# Side-chain replacements in an antibody Fv against a bacterial glycosyltransferase

The starting design was an antibody Fv modelled against a bacterial glycosyltransferase family 2 protein, with VH lying across a strand, a loop and a helix, and VL reaching a second loop alongside. Every structure and outcome here is a computed prediction, and none comes from an assay.

Target sequence: MPKISVLVAVYNTAEYLPQCLDSLLNQTLKDVEVVCVDDASTDDSLDILHQYAARDTRLKVIALDENRGQAHARNIGLSCATGDYIGFVDSDDWLGP

Starting design: VH: QVQLQQSGADLVRPGASVKLSCTASGFTLLLQSIHWVKQRPEQGLEWIGRIFPIDREAKYAPKFQDKATLTADTSSNTAYLQLSSLTSEDTAVYYCGRITSEISWGQGTTLTVSS VL: DIVMTQSQKLMSTSVGDRVSITCKASQIIDNRLAWYQQKPGQSPKPLIYLANKRATGVPDRFTGSGSGTDFTLTINNVQSDDLADYFCLQDYNFPYTFGAGTKLELK

Predicted complex (target, then binder):
């Protein structure tokens, strides 16, 4: 069981997404689950998410087939989160070391 | 290996109902939208609808709203298409699949509604 | 509903040719367009998604182009194995809709 689940709603943020994911996955706390919900992106966002998930089993990817907004994407992510604590991170943001 | 395995061919009588299955291996259906498509030679490919198993949300094409019911059982990693009040127009090959990314299709199930 | 029109039902070609198959949407669908190949007795095989991205295992002689309403699948250096039906699919809005298909046959 991960200690924290970080929920990330993703829509057309391919430019920033690697920086965001690297910051979440490279933290000192290794007991983290990152749940990314792609809100039907039309850029490379979903491909990037799948590339990261292939290399790190802590990242879960949920791909929606229609854009329904950030609140809906977060609710979907929350429904599959397993961590003791829940955090939200914008896909165009990142955490410092 | 990623696969969607569909139930075998079925021959049914008019007026009956049938439930077609689509079982995933190599990925979890919970996190995926699963779509269903009907194919007849004269009518081409028709999108029936999709189910999003994590919240059991189904969407249907208007043509199939009263014909089809989509369900999923996440414990068995299986999606289902139920067709009701069968007629000769329901004779077709039915496919399940993921169609937005990481695309994969089942092998198809041939349904024949005898006259 | 969004109507997807493939204006050519049948195209004749020769091995080694370059072929372009078109698909037109009845409204703007951005880049939410996929191309499929289907041979008799087989499931549709994905070729292109998001208008121009090749699906896994698809040779680079298949390319997709276009956005908005006008889309093209181009097959360079046609092989005999490419003789099949080709369909476009829009995944922009429900209900998703397919083109009627273009059959590619040998001259």
């Amino acid at each position: 069981m991960p200690k924290i689940s970080v929920l990330v709603a993703v829509y057309n943020t391919a430019e920033y997404l690697p920086q965001c994911l690297d910051s979440l996955l490279n933290q000192t706390l290794k007991d983290v689950e990152v749940v990314c919900v792609d809100d039907a992106s039309t850029d490379d966002s979903l491909d990037i998410l799948h590339q990261y998930a292939a290399r790190d089993t802590r990242l879960k990817v949920i791909a929606l087939d229609e854009n329904r907004g950030q609140a809906h994407a977060r609710n979907i992510g929350l429904s599959c989160a397993t961590g003791d604590y829940i955090g939200f991170v914008d896909s165009d943001d990142w955490l410092g070391p | 290996q990623v696969q969607l395995q569909q139930s075998g061919a079925d021959l049914v009588r008019p007026g009956a109902s049938v439930k077609l299955s689509c079982t995933a291996s190599g990925f979890t259906l919970l996190l995926q939208s699963i779509h269903w498509v009907k194919q007849r030679p004269e009518q081409g490919l028709e999108w029936i609808g999709r189910i999003f198993p994590i919240d059991r949300e189904a969407k249907y094409a208007p043509k199939f709203q009263d014909k089809a019911t989509l369900t999923a059982d996440t414990s068995s990693n299986t999606a289902y298409l139920q067709l009701s009040s069968l007629t000769s127009e329901d004779t077709a090959v039915y496919y399940c699949g993921r169609i937005t990314s990481e695309i994969s299709w089942g092998q198809g199930t041939t349904l024949t509604v005898s006259s | 509903d969004i109507v997807m029109t493939q204006s050519q039902k049948l195209m004749s070609t020769s091995v080694g040719d370059r072929v372009s198959i078109t698909c037109k949407a009845s409204q703007i669908i951005d880049n939410r367009l996929a191309w499929y190949q289907q041979k008799p007795g087989q499931s549709p095989k994905p070729l292109i998604y998001l208008a121009n991205k090749r699906a896994t295992g698809v040779p680079d002689r298949f390319t997709g182009s276009g956005s908005g309403t006008d889309f093209t699948l181009t097959i360079n250096n046609v092989q005999s194995d490419d003789l099949a039906d080709y369909f476009c699919l829009q995944d922009y809005n429900f209900p998703y809709t397919f083109g009627a298909g273009t059959k590619l046959e040998l001259k």

Residues are numbered sequentially along each chain, with no antibody numbering scheme. VH Leu31, Phe52 and Ile54 covered a hydrophobic patch formed by the target's Ile62, Leu64, Ile76 and Cys80. Residues from both chains surrounded target Asp65, while VL also met the stretch from Ser41 to Asp47. Each round was compared with the parent sequence, the best design up to that point.

## Round 1: VH S33E

VH Ser33, in CDR-H1, hydrogen-bonded to target Asp65. Replacing it with glutamate was predicted to destabilize the complex severely. No reliable binding pose emerged, plausibly because a longer, negatively charged side chain would both crowd and repel the aspartate.

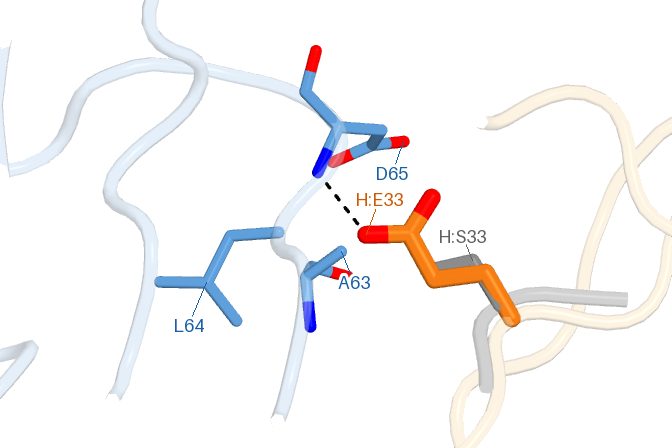
VH S33E near target Ala63, Leu64 and Asp65, with the old side chain gray, the new one orange and the target's residues blue. The close-ups each come from a single predicted structure, whose polar contacts are dashed; only those that persist from model to model count as bonds in the text.

## Round 2: VL F94V

In CDR-L3, VL Phe94 rested against target Asp65 and Glu66. With valine there, the prediction was a large destabilization. The model could not place the Fv with confidence. Valine is probably too short to cover the loop as the broad aromatic ring did.

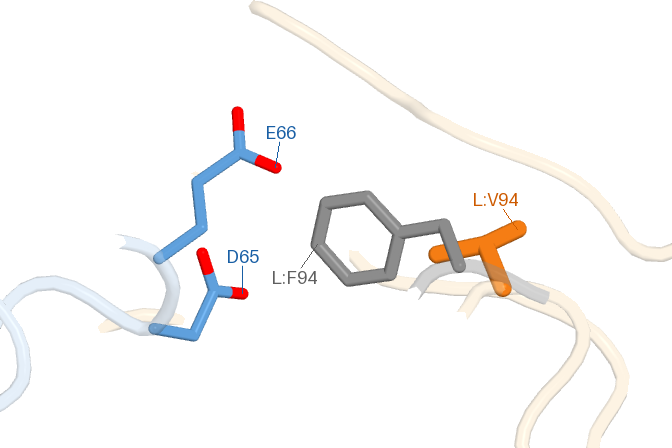
VL F94V beside target Asp65 and Glu66.

## Round 3: VH H35Y

VH His35 only grazed target Asp65. Tyrosine at this position left predicted stability about the same. It hydrogen-bonded to Asp65, and VH Ser101 gained a bond to target Asp47, but VH Ser33 lost its bond to Asp65 and VH Glu102 left target His50. These gains and losses may have cancelled.

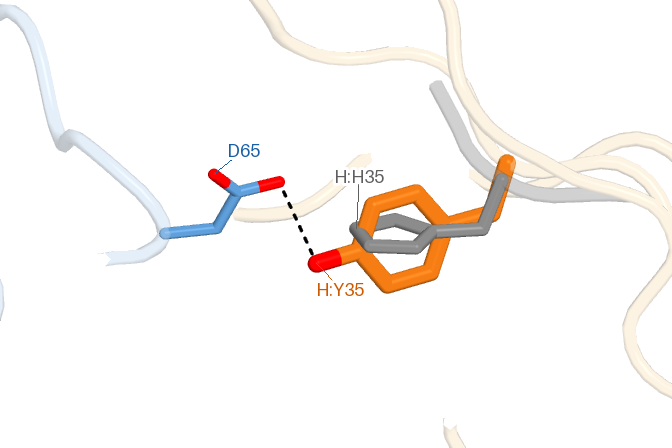
VH H35Y next to target Asp65.

## Round 4: VL N31L

VL Asn31, in CDR-L1, made a hydrogen bond to the backbone of target Thr42. Changing it to leucine had little predicted effect on the complex. Leucine merely brushed Thr42, suggesting that the bond was worth little, as often happens where water can take its place.

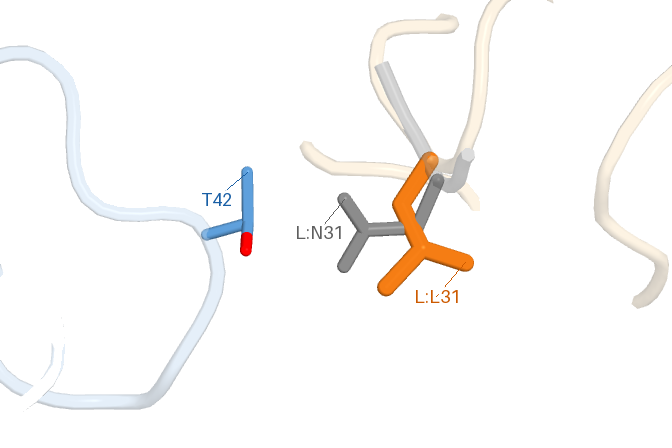
VL N31L alongside target Thr42.

## Round 5: VH R50M and VL L50I

VH Arg50 lay against target Asp65 and formed a salt bridge with it, while VL Leu50 contacted target Thr42. Together, methionine and isoleucine were predicted to destabilize the complex greatly, leaving no trustworthy pose. Losing the salt bridge is an obvious suspect, but the two replacements could not be judged separately.

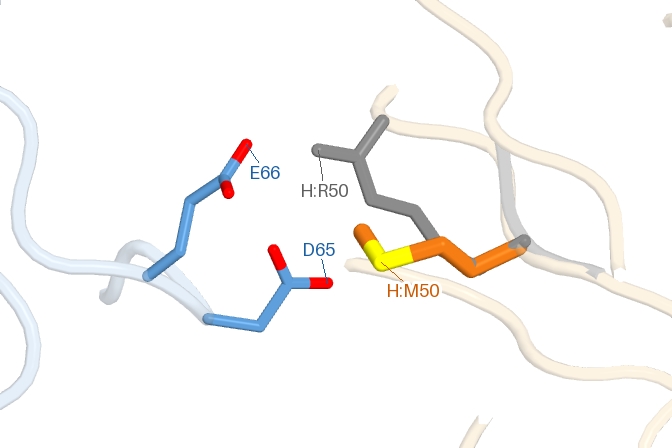
VH R50M overlaid on the parent's pose, with target Asp65 and Glu66.

## Round 6: VH T100I

VH Thr100, in CDR-H3, sat against target Asp65. Isoleucine was predicted to stabilize the complex, and the variant became the parent sequence. The new residue touched the same aspartate, so the contacts do not explain the gain. Isoleucine keeps threonine's branched shape with more nonpolar bulk, which may have filled the space better.

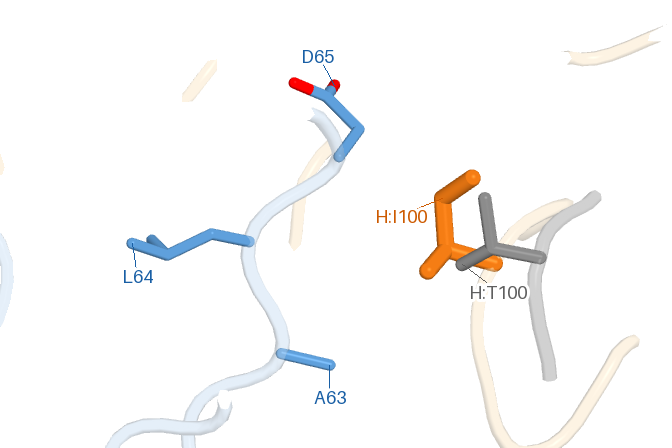
VH T100I near target Ala63, Leu64 and Asp65.

## Round 7: VH I54S and VL L50M

VH Ile54 covered Ile76 and Cys80 on the target's helix, and VL Leu50 lay on target Thr42. Introducing serine and methionine, respectively, brought a steep fall in predicted stability. No convincing pose remained. A small polar serine would cover the hydrophobic patch poorly, although the methionine may also have contributed.

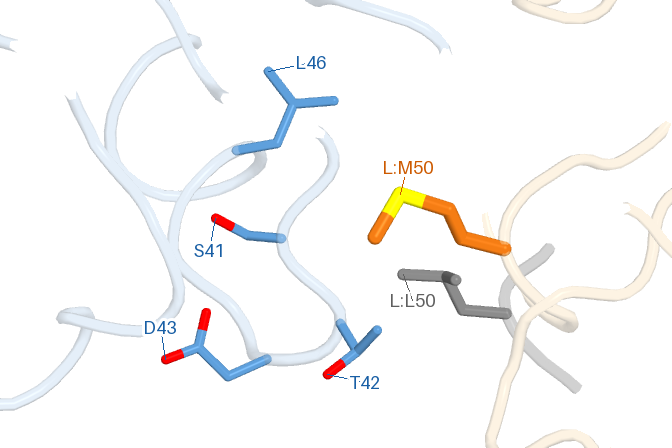
VL L50M with target Ser41, Thr42, Asp43 and Leu46.

## Round 8: VH L31F

In the parent sequence, VH Leu31 touched target Ile62 and Cys80. The computation had phenylalanine stabilizing the complex, so it was carried forward with VH T100I.

The ring kept both contacts and reached target Lys60, while the residue's backbone hydrogen-bonded to that of target Ala63. Elsewhere, VH Arg50 gained a salt bridge to target Glu66, and VH Asp55 eased away from target Ile76. The benefit may have come from how the loop settled in this parent as much as from the ring itself.

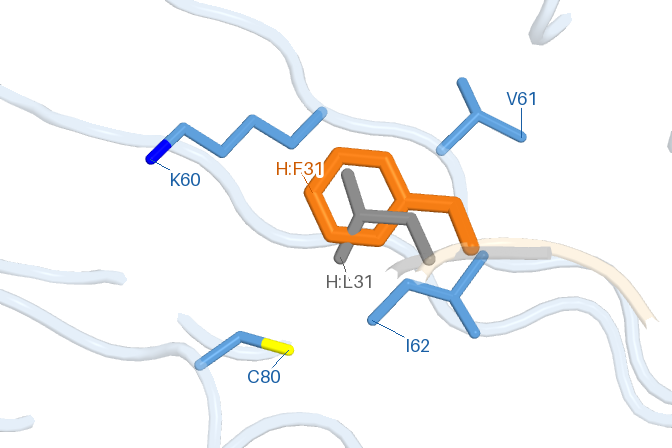
VH L31F beside target Lys60, Val61, Ile62 and Cys80.

## Round 9: VH D55V and VL Y96W

VH Asp55 now scarcely reached target Ile76, and VL Tyr96 had only a faint contact with target Asp65. Valine and tryptophan, respectively, were predicted to stabilize the complex, and both entered the parent sequence.

VH Val55 packed against Ile76, a natural partner for a nonpolar side chain, while VL Trp96 stayed marginal to Asp65. VH His35 hydrogen-bonded to Asp65, and both it and VH Arg50 closed against that residue. VH Phe31 lost its backbone bond to target Ala63, VH Ile100 left Asp65, and VH Ser101 left target Leu46. Better hydrophobic coverage is one plausible reason for the gain, but neither replacement was tested alone.

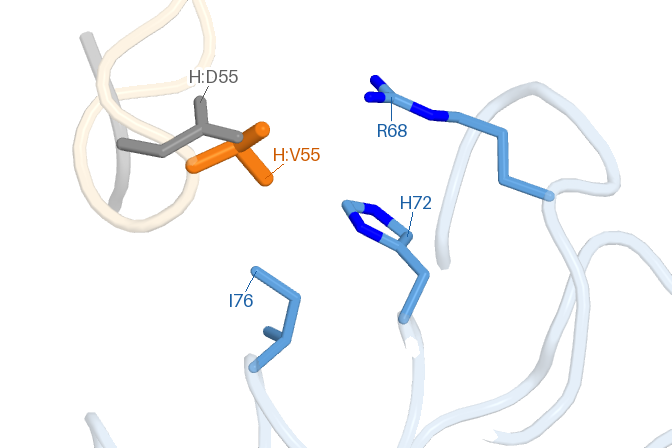
VH D55V near target Arg68, His72 and Ile76.

## Round 10: VH F31L

By this stage, VH Phe31 contacted target Ile62 and Cys80. Returning to leucine left the modelled complex about as stable, and phenylalanine was retained. Leucine made the same contacts, while VH Phe52 picked up target Asp65 and VH Ile54 let go of Cys80. Phenylalanine's earlier advantage apparently depended on context, since its Lys60 and Ala63 contacts had already faded.

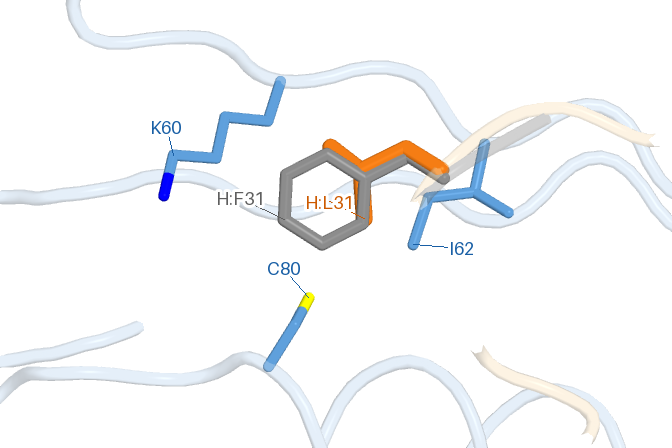
VH F31L with target Lys60, Ile62 and Cys80.

## Round 11: VH I54L

VH Ile54 still lay on target Ile76 and Cys80. Its isomer leucine was predicted to make no appreciable difference. Leucine shifted to target Ser79 and Cys80, while VH Phe52 traded target Ile62 for Ile76. The patch seemed to accept either shape, perhaps because neighbors could share the job of covering it.

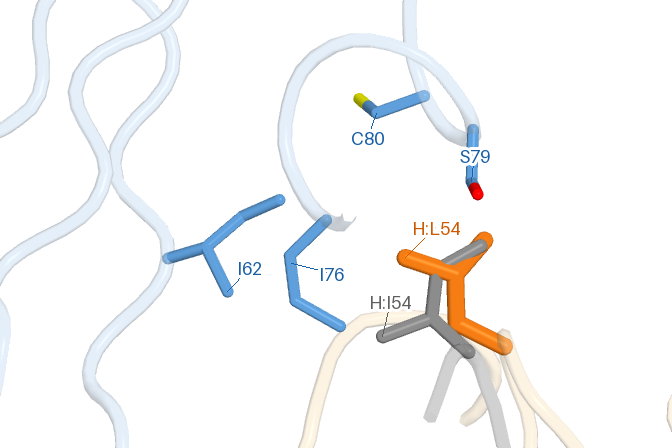
VH I54L among target Ile62, Ile76, Ser79 and Cys80.

## Round 12: VH R50E

VH Arg50 formed salt bridges with target Asp65 and Glu66, though it also sat near the positively charged target Arg68. Glutamate here was predicted to be strongly destabilizing. The Fv had no dependable pose, probably because attraction to two acidic residues had turned into repulsion. This also supported the suspicion about VH R50M in round 5.

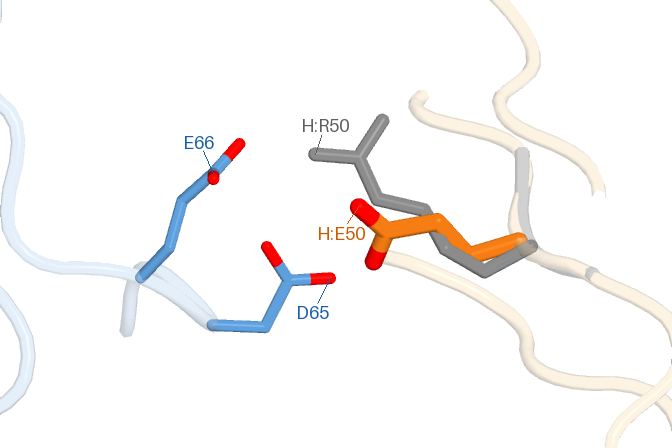
VH R50E overlaid on the parent's pose, with target Asp65 and Glu66.

## Round 13: VL Y49V

VL Tyr49, a framework residue, leaned on target Asp47 and hydrogen-bonded to it. Predicted stability dropped sharply with valine. The new side chain made no lasting target contact, and VH Ile100 lost its backbone hydrogen bond to target His50. Valine lacks both tyrosine's reach and its hydroxyl, which likely left this helix less well held.

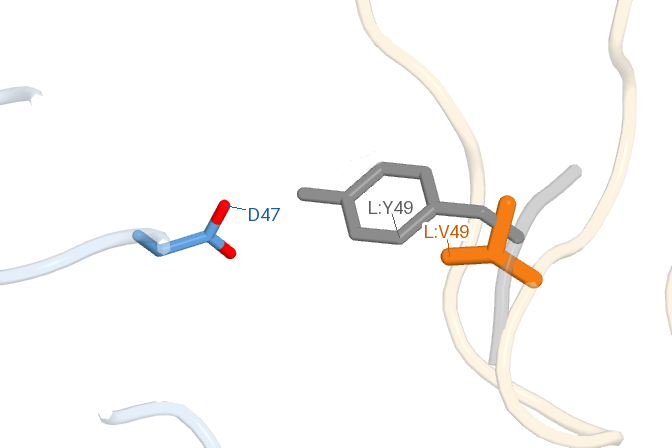
VL Y49V opposite target Asp47.

## Round 14: VH E57D and VL F94L

VH Glu57 formed a salt bridge with target Arg68, close to the like-charged target Glu66, and VL Phe94 spanned Asp65 and Glu66. The combination of aspartate and leucine was predicted to destabilize the complex substantially.

VH Asp57 had no persistent target contact, VL Leu94 reached only Glu66, and VH Ile54 came off target Ile76. Both replacements preserved the broad chemistry but shortened the reach, so either could have contributed.

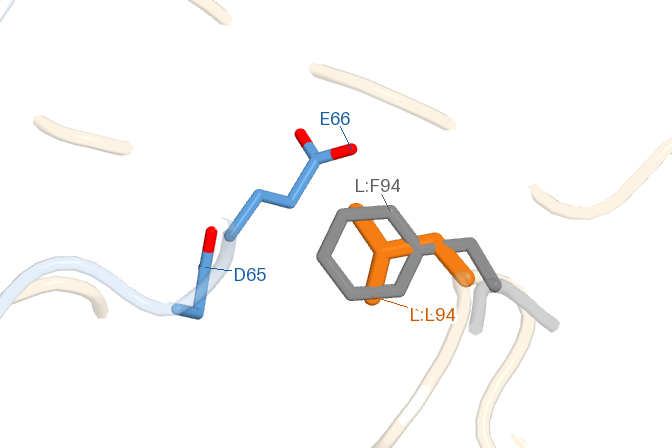
VL F94L beside target Asp65 and Glu66.

## Round 15: VH S33D

VH Ser33 still hydrogen-bonded to target Asp65. Aspartate in its place caused a large predicted destabilization. It pressed against Asp65 and bonded to its backbone, but brought two negative charges together. Target Ile76 also passed from VH Ile54 to VH Phe52. Repulsion and crowding probably outweighed the new hydrogen bond.

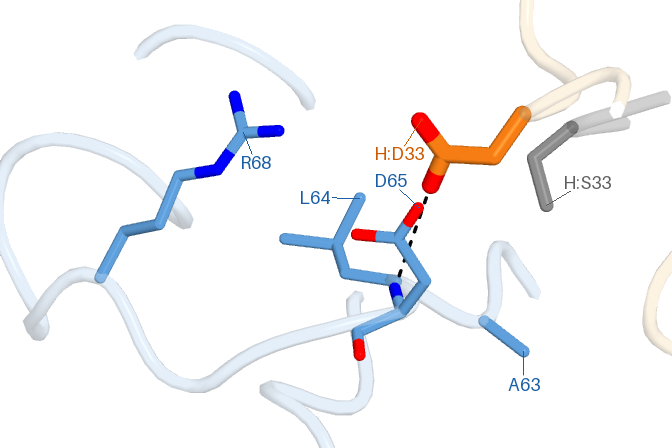
VH S33D near target Ala63, Leu64, Asp65 and Arg68.

## Round 16: VH E57D

This time VH Glu57, the salt-bridge partner of target Arg68, was the only residue replaced. Aspartate was predicted to destabilize the complex, though less severely than the pair in round 14.

One methylene shorter, it missed Arg68 yet remained near target Glu66, apparently keeping the repulsion without the attraction. VH Lys59 also lost its salt bridge to Glu66, and VH Ile54 left target Ile76. The milder outcome suggests that VL F94L had added a cost of its own.

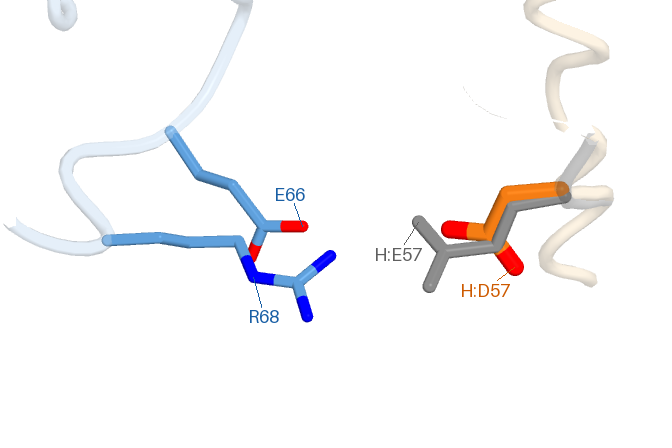
VH E57D with target Glu66 and Arg68.

## Round 17: VH S33R

VH Ser33, hydrogen-bonded to target Asp65, was replaced with arginine. The complex was predicted to be far less stable, and no credible pose was found. Since a positive charge fared badly just as the negative ones had, the site probably has little room for a large or charged side chain.

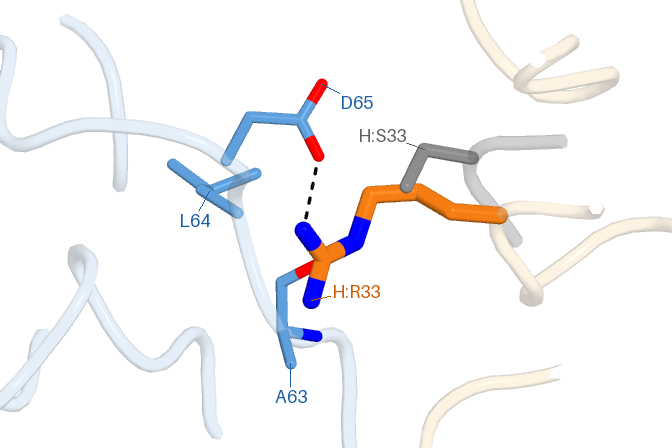
VH S33R near target Ala63, Leu64 and Asp65.

## The resulting design

The best design was the one from round 9, carrying VH L31F, D55V and T100I with VL Y96W. Its complex was predicted to be much more stable than the starting one, and the interface was modelled with confidence.

Final design: VH: QVQLQQSGADLVRPGASVKLSCTASGFTLLFQSIHWVKQRPEQGLEWIGRIFPIVREAKYAPKFQDKATLTADTSSNTAYLQLSSLTSEDTAVYYCGRIISEISWGQGTTLTVSS VL: DIVMTQSQKLMSTSVGDRVSITCKASQIIDNRLAWYQQKPGQSPKPLIYLANKRATGVPDRFTGSGSGTDFTLTINNVQSDDLADYFCLQDYNFPWTFGAGTKLELK

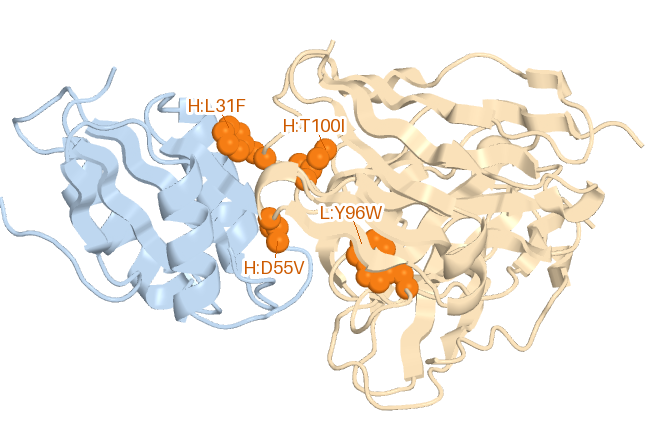
The whole final complex, with the target pale blue, the Fv pale orange and the side chains that differ from the start as orange spheres.

## What this target wants from a binder

Around target Asp65, Glu66 and Arg68, the predictions favor closely matched size and charge. That means a small hydrogen-bonding serine at VH 33, a positive arginine at VH 50, a glutamate long enough to reach Arg68 at VH 57, and a broad phenylalanine at VL 94. Nearby, isoleucine is preferred to threonine at VH 100, and VH 35 accepts histidine or tyrosine.

On the patch around target Ile62, Ile76 and Cys80, they favor nonpolar side chains with some freedom of shape: phenylalanine or leucine at VH 31, and isoleucine or leucine at VH 54, flanking VH Phe52. Valine at VH 55 fits this pattern, but its benefit was seen only together with VL Trp96.

At target Asp47, the models favor the reach and hydroxyl of VL Tyr49, with VL Lys53 bridging to Asp44 and Asp47 alongside it. The hydrogen bond from VL Asn31 appears dispensable.

The predictions argue against bulky or charged residues at VH 33, an acidic residue at VH 50, and shorter side chains at VH 57, VL 49 and VL 94.